# Editing a minibinder against a RelE/StbE family toxin

The target is a type II toxin-antitoxin mRNA interferase toxin of the RelE/StbE family, from Bacteria candidate phyla.

Target sequence: MHVLFSKTFTKTYKRLDQKIKKAFEIKLLIFIENEFDETLRNHSLQGKYDGVRSITITGDFRAHYVILLEESRTFVAIGTHSELYEK

Starting binder, 68 residues: DEEEYLERVDFLIILSESSSNPNILSLIKSQLKLLKSKFAGDEGSEAYRAIRRAERELEEKEEELEEQ

The target site includes a strand (His2 to Phe5) and helical surfaces bearing aromatic Phe9, Tyr13 and Phe24, aliphatic Leu28, Leu29 and Ile32, and charged Lys7, Lys14 and Glu25. The binder meets it with its first two helices and the loop between them.

Every structure here, and every gain, loss or tie, comes from computation rather than measurement. Each design edits the current lead, the best binder so far, and is compared with it. Edited residues always belong to the binder.

## Edits to Lys4, Gln11, Met27 and Met31

Q: Do lysine in place of Glu4, glutamine in place of Phe11, and methionine in place of both Leu27 and Gln31 impair binding?

A: Yes, predicted binding is impaired, and the starting binder stays. Its Phe11 nestles among target Phe5, Phe9, Thr10, Tyr13 and Phe24, while its Gln31 hydrogen-bonds to the backbone of target Met1 and Val3. The variant has no reliable placement, but losing the ring and those bonds could explain the decline.

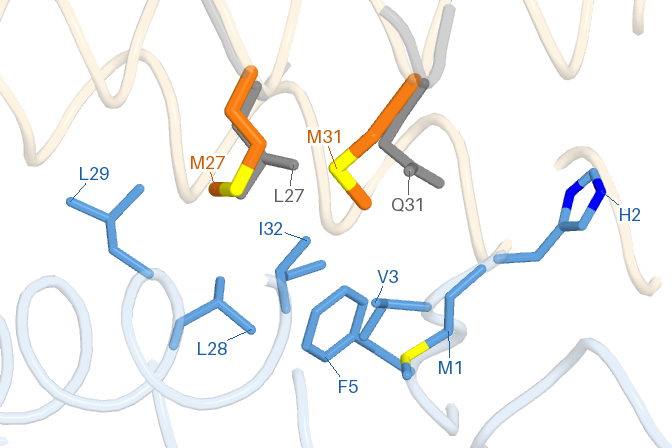
Methionine in place of Leu27 and Gln31, overlaid on the earlier pose near target Met1, Val3 and Leu28, with old side chains gray, new ones orange and target residues blue. Throughout, dashed lines are the polar contacts of just the one model drawn; the text follows the consensus of the predictions, so the two can differ.

## Edits to Arg4, Ile11, Val19 and Glu27

Q: Does the design with arginine in place of Glu4, isoleucine in place of Phe11, valine in place of Ser19 and glutamate in place of Leu27 show enhanced affinity?

A: No, predicted affinity is greatly diminished, and the pose is uncertain. Valine cannot reproduce the hydrogen bond from binder Ser19 to target Glu25, and glutamate would bring charge against target Leu28, Leu29 and Ile32.

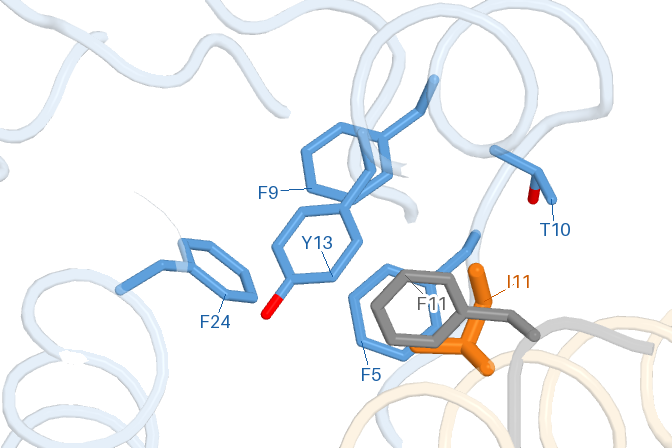
Isoleucine in place of Phe11, with target Phe5, Phe9, Tyr13 and Phe24.

## Edits to Arg7 and Ala15

Q: How would binding shift with arginine in place of Glu7 and alanine in place of Leu15?

A: It is predicted to weaken. Binder Glu7 forms a salt bridge with target Lys7, and binder Leu15 rests against target Glu25. No dependable complex emerges, but arginine may repel the lysine while alanine leaves a gap.

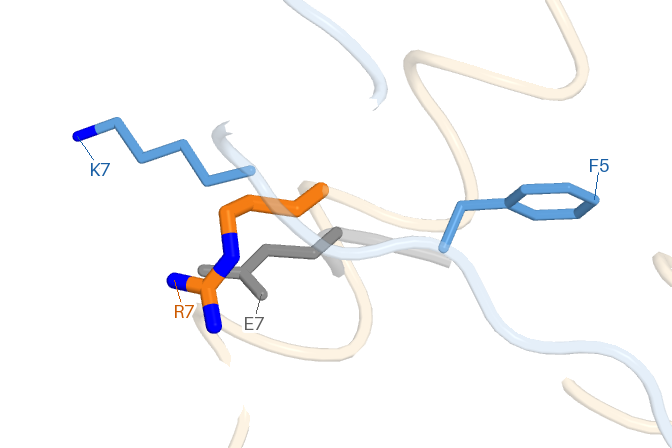
Arginine in place of Glu7, with target Phe5 and Lys7.

## Edits to Leu11, Val14, Asn19 and Asn31

Q: Do leucine in place of Phe11, valine in place of Ile14, and asparagine in place of both Ser19 and Gln31 impair binding?

A: Yes, modelled binding is severely impaired, with no trustworthy pose. Leucine may underfill the target's aromatic patch, and asparagine, shorter than glutamine, may miss the backbone of target Met1 and Val3.

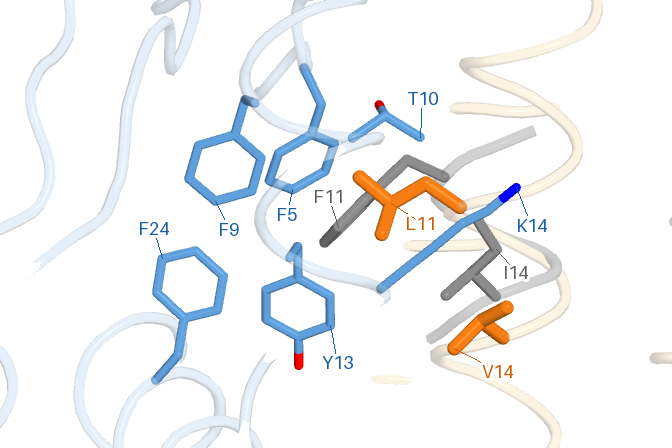
Leucine in place of Phe11 and valine in place of Ile14, with target Phe5, Tyr13 and Lys14.

## Edits to Val14 and Lys34

Q: Does the design with valine in place of Ile14 and lysine in place of Leu34 show enhanced affinity?

A: Yes, predicted affinity is enhanced, and this becomes the current lead. Valine keeps isoleucine's contact with target Lys14 and adds target Tyr13, while lysine gives up leucine's contact with target His2. The smaller valine may seat the helix better, though either edit could be responsible.

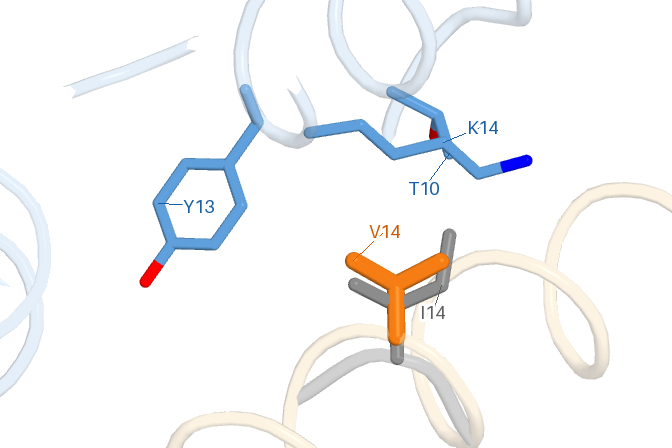
Valine in place of Ile14, with target Thr10, Tyr13 and Lys14.

## Edits to Arg4, Gly10, Ser11 and Tyr15

Q: How would binding shift with arginine in place of Glu4, glycine in place of Asp10, serine in place of Phe11 and tyrosine in place of Leu15?

A: It is expected to weaken sharply. The binder cannot be placed with confidence. Small, polar serine probably leaves the target's aromatic patch unfilled, and glycine may loosen the binder's helix.

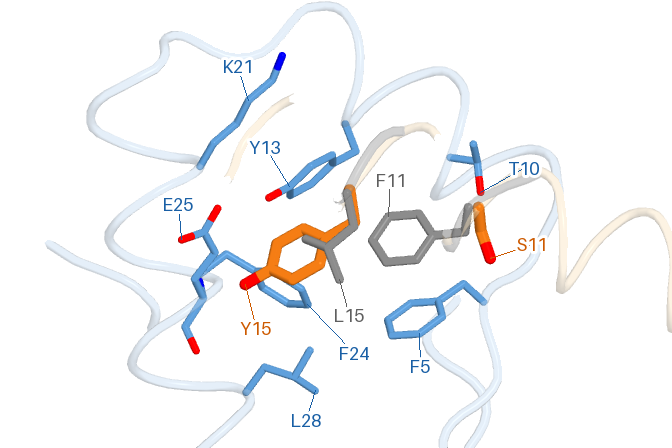
Serine in place of Phe11 and tyrosine in place of Leu15, overlaid on the earlier pose near target Tyr13, Phe24 and Glu25.

## Edits to Tyr19 and Trp27

Q: Do tyrosine in place of Ser19 and tryptophan in place of Leu27 impair binding?

A: Yes, predicted binding suffers badly. In the current lead, the serine hydrogen-bonds to target Glu25 and the leucine fits against target Leu28 and Ile32. Large rings may crowd these spots, though no clear pose confirms it.

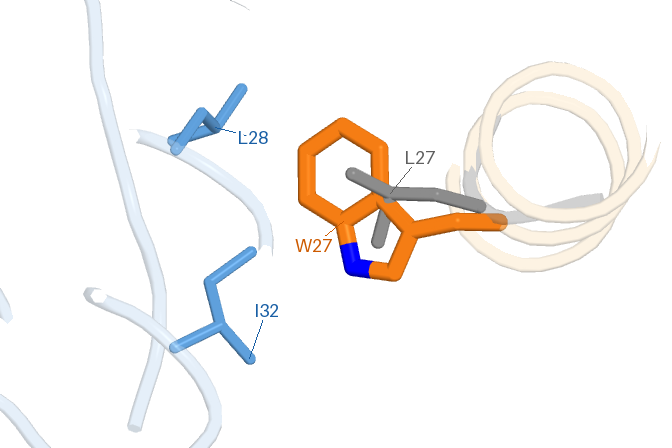
Tryptophan in place of Leu27, overlaid on the earlier pose beside target Leu28 and Ile32.

## Edits to Ile3, Asp4, Arg7 and Ala15

Q: Is affinity enhanced with isoleucine in place of Glu3, aspartate in place of Glu4, arginine in place of Glu7 and alanine in place of Leu15?

A: No, computed affinity is greatly diminished, and the placement is unresolved. Binder Glu3 and Glu7 both form salt bridges with target Lys7, so removing them and adding a positive charge plausibly hurts. Alanine also shortens a side chain that touches target Tyr13.

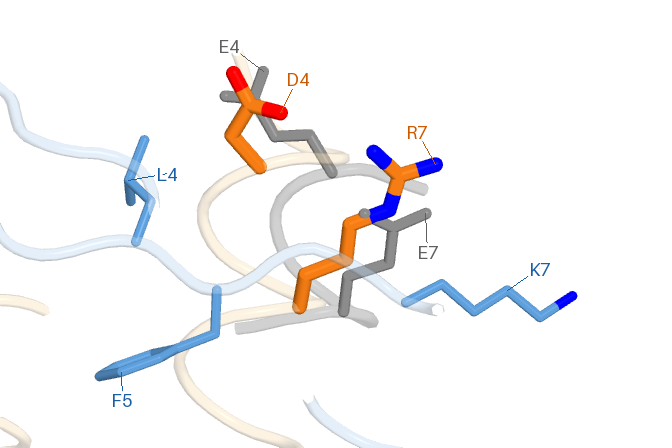
Arginine in place of Glu7 and aspartate in place of Glu4, with target Leu4, Phe5 and Lys7.

## Edits to Asp7 and Ala26

Q: How would binding shift with aspartate in place of Glu7 and alanine in place of Ser26?

A: Predicted binding hardly shifts, so the current lead stays. Aspartate still touches target Lys7 but loses the salt bridge, perhaps offset by a new hydrogen bond from binder Arg8 to the backbone of target Val3. Binder position 26 makes no lasting contact either way.

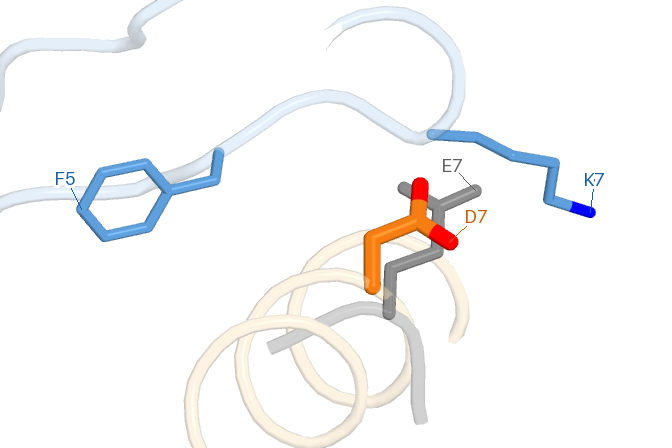
Aspartate in place of Glu7, with target Phe5 and Lys7.

## Edits to Ile8 and Phe15

Q: Do isoleucine in place of Arg8 and phenylalanine in place of Leu15 impair binding?

A: Yes, modelled binding is heavily impaired. The original residues lie against target Leu4 and Tyr13, respectively. A branched side chain or rigid ring may fit poorly there, but without a credible pose the cause stays open.

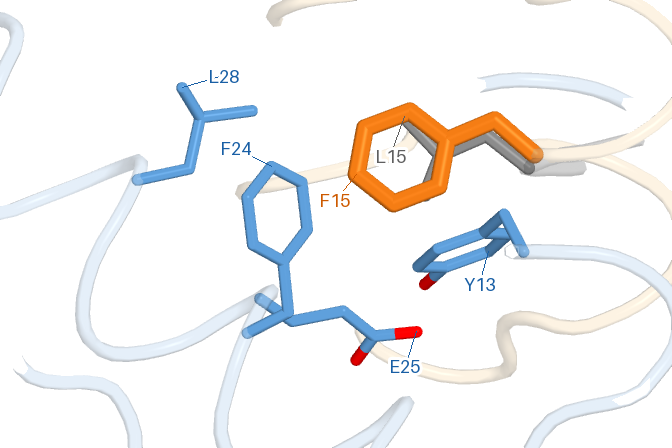
Phenylalanine in place of Leu15, with target Tyr13, Phe24, Glu25 and Leu28.

## Edits to Ala8, Thr18 and Asn20

Q: Does the design with alanine in place of Arg8, threonine in place of Ser18 and asparagine in place of Ser20 show enhanced affinity?

A: Yes, predicted affinity is greatly enhanced, and all three edits carry forward. Alanine keeps contact with target Leu4, which binder Tyr5 now also reaches. Binder Glu7 trades its salt bridge for a hydrogen bond to the backbone of target Lys7, and binder Gln31 gains contact with target His2.

Threonine only grazes the target, without serine's backbone hydrogen bond to target Gln18, and binder position 20 stays out of steady contact. Removing the long arginine may let the helix settle closer, but no design isolates that edit.

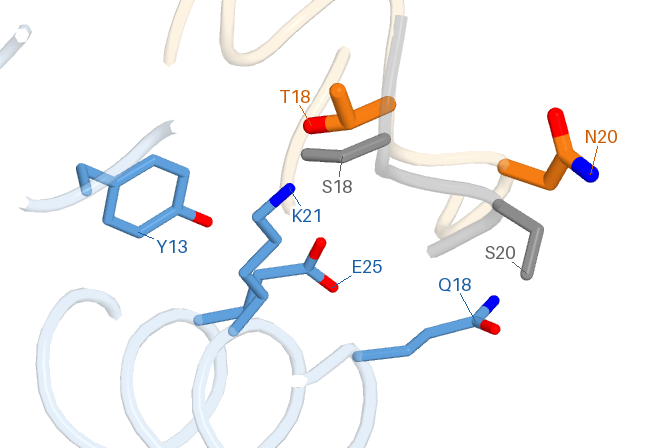
Threonine in place of Ser18 and asparagine in place of Ser20, with target Tyr13, Gln18 and Glu25.

## Edits to Tyr7, Leu11 and Leu34

Q: How would binding shift with tyrosine in place of Glu7 and leucine in place of both Phe11 and Lys34?

A: It is predicted to weaken greatly. Tyrosine spreads over target Ser6, Lys7 and Thr10, but binder Leu11 misses target Thr10 and Phe24, which the ring reaches. Binder Leu34 loses lysine's hydrogen bond to the backbone of target Met1. These losses may outweigh the new contacts.

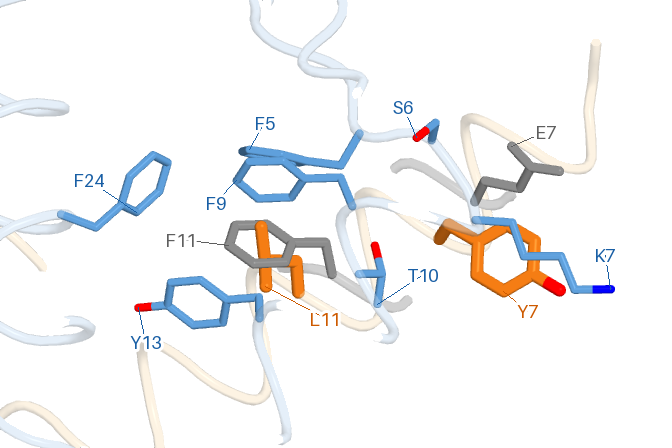
Leucine in place of Phe11 and tyrosine in place of Glu7, with target Lys7, Thr10, Tyr13 and Phe24.

## Edits to Asp7, Phe12, Asp23 and Val24

Q: Do aspartate in place of both Glu7 and Asn23, phenylalanine in place of Leu12 and valine in place of Ile24 impair binding?

A: No, they improve predicted binding, giving a new current lead. Binder Leu12 only brushes target Phe5, whereas phenylalanine lies against target Val3 and Phe5. The other edited positions keep their neighbours, target Lys7, Glu25 and Leu29, although binder Asp7 drops a hydrogen bond. Better coverage of the strand is a plausible, untested explanation.

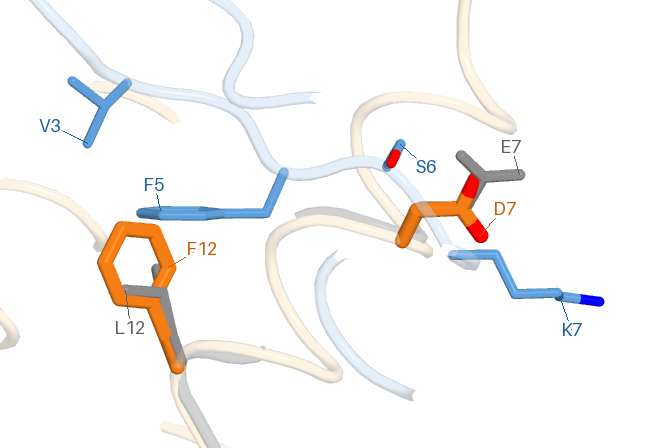
Aspartate in place of Glu7 and phenylalanine in place of Leu12, with target Val3, Phe5 and Lys7.

## Edits to Trp7, Trp14, Arg19 and Phe34

Q: Is affinity enhanced with tryptophan in place of both Asp7 and Val14, arginine in place of Ser19 and phenylalanine in place of Lys34?

A: No, computed affinity falls steeply. Both tryptophans find contacts and arginine forms a salt bridge with target Glu25, yet binder Phe11 loses target Phe9 and Thr10, and binder Asp23 leaves target Leu29. The added bulk may prop the surfaces apart.

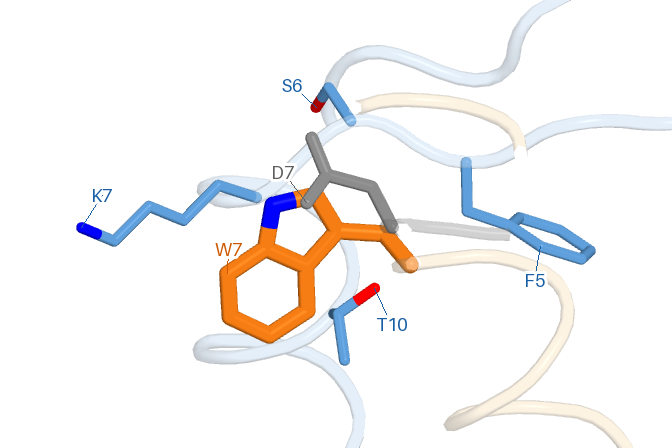
Tryptophan in place of Asp7, with target Ser6, Lys7 and Thr10.

## Edits to Arg4, Gly8 and Arg31

Q: How would binding shift with arginine in place of both Glu4 and Gln31, and glycine in place of Ala8?

A: It is expected to weaken drastically. Binder Arg4 now leans on target Leu4, but glycine loses that contact and may destabilize the helix. Binder Arg31 keeps the hydrogen bond to target Met1 while losing target His2 and Val3, suggesting that glutamine fits the strand better. The salt bridge from binder Lys38 to target Glu71 also disappears.

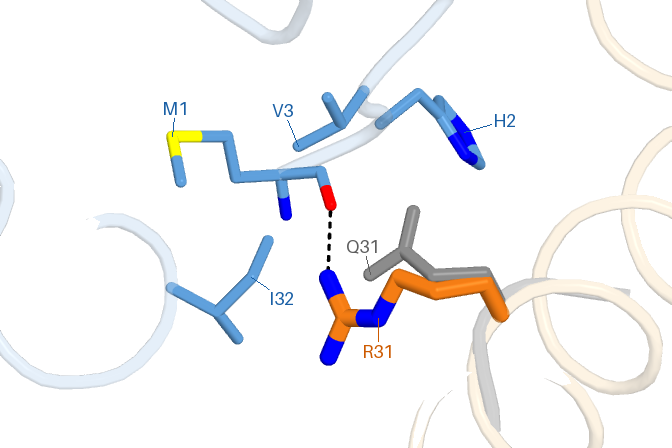
Arginine in place of Gln31, with target Met1, His2, Val3 and Ile32.

## Edits to Thr35 and Gln49

Q: Do threonine in place of Leu35 and glutamine in place of Arg49 impair binding?

A: Yes, predicted binding is impaired. Threonine replaces leucine's nonpolar contact with target His2 by a hydrogen bond, apparently a poor trade. Binder position 49 has no stable target contact, though an indirect effect is possible.

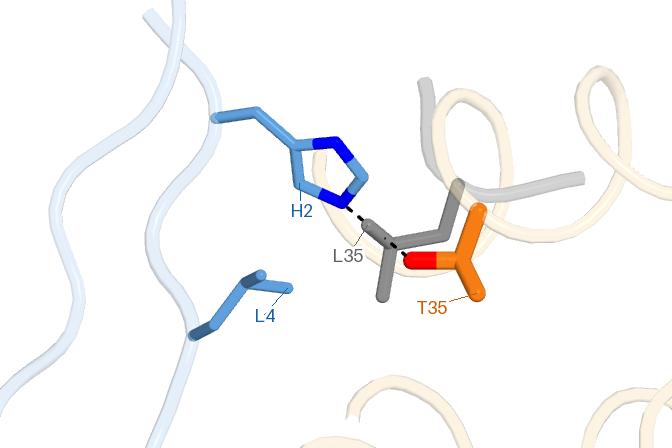
Threonine in place of Leu35, with target His2 and Leu4.

## Edits to Arg21 and Ala67

Q: Does the design with arginine in place of Asn21 and alanine in place of Glu67 show enhanced affinity?

A: No, predicted affinity is comparable, and neither edit is kept. Binder position 21 only skims target Glu25, Ile26 and Leu29 with either side chain, and position 67 lies outside the interface.

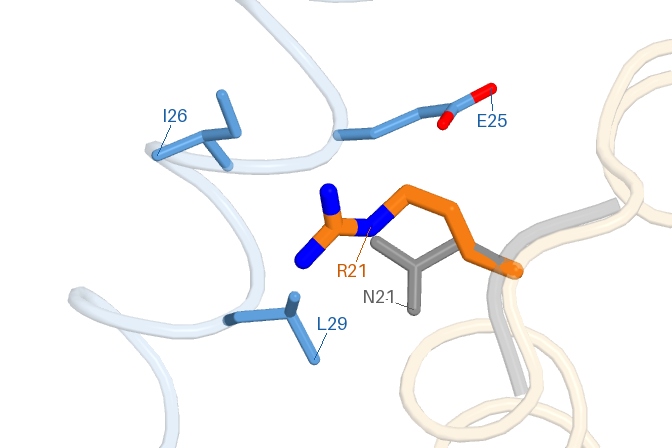
Arginine in place of Asn21, with target Glu25, Ile26 and Leu29.

## What this target wants from a binder

The best design carries Asp7, Ala8, Phe12, Val14, Thr18, Asn20, Asp23, Val24 and Lys34, and is predicted to bind far better than the start.

Its sequence: DEEEYLDAVDFFIVLSETSNNPDVLSLIKSQLKKLKSKFAGDEGSEAYRAIRRAERELEEKEEELEEQ

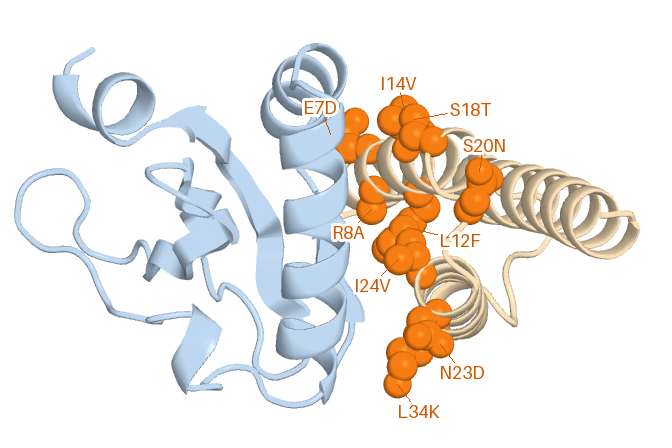
The final complex, with the target pale blue, the binder pale orange and side chains that differ from the start as orange spheres.

On the binder's first helix, the predictions favor phenylalanine at 11 for the target's aromatic patch and at 12 for target Val3 and Phe5. Compact neighbours suit these rings: alanine at 8 against target Leu4, valine at 14 against target Tyr13 and Lys14, and an acidic residue at 7 beside target Lys7.

In the loop and second helix, they favor serine at 19 to hydrogen-bond with target Glu25, aliphatic residues at 24 and 27 around target Leu29, and glutamine at 31 for the backbone of target Met1 and Val3. Leucine at 35 covers target His2, and lysine at 38 pairs with target Glu71.

They disfavor designs that replace binder Phe11 or Gln31, put arginine at 7, introduce glycine into the first helix, or add large rings at 7, 14, 15, 19 or 27. Because the edits come in groups, each single-position preference remains an inference.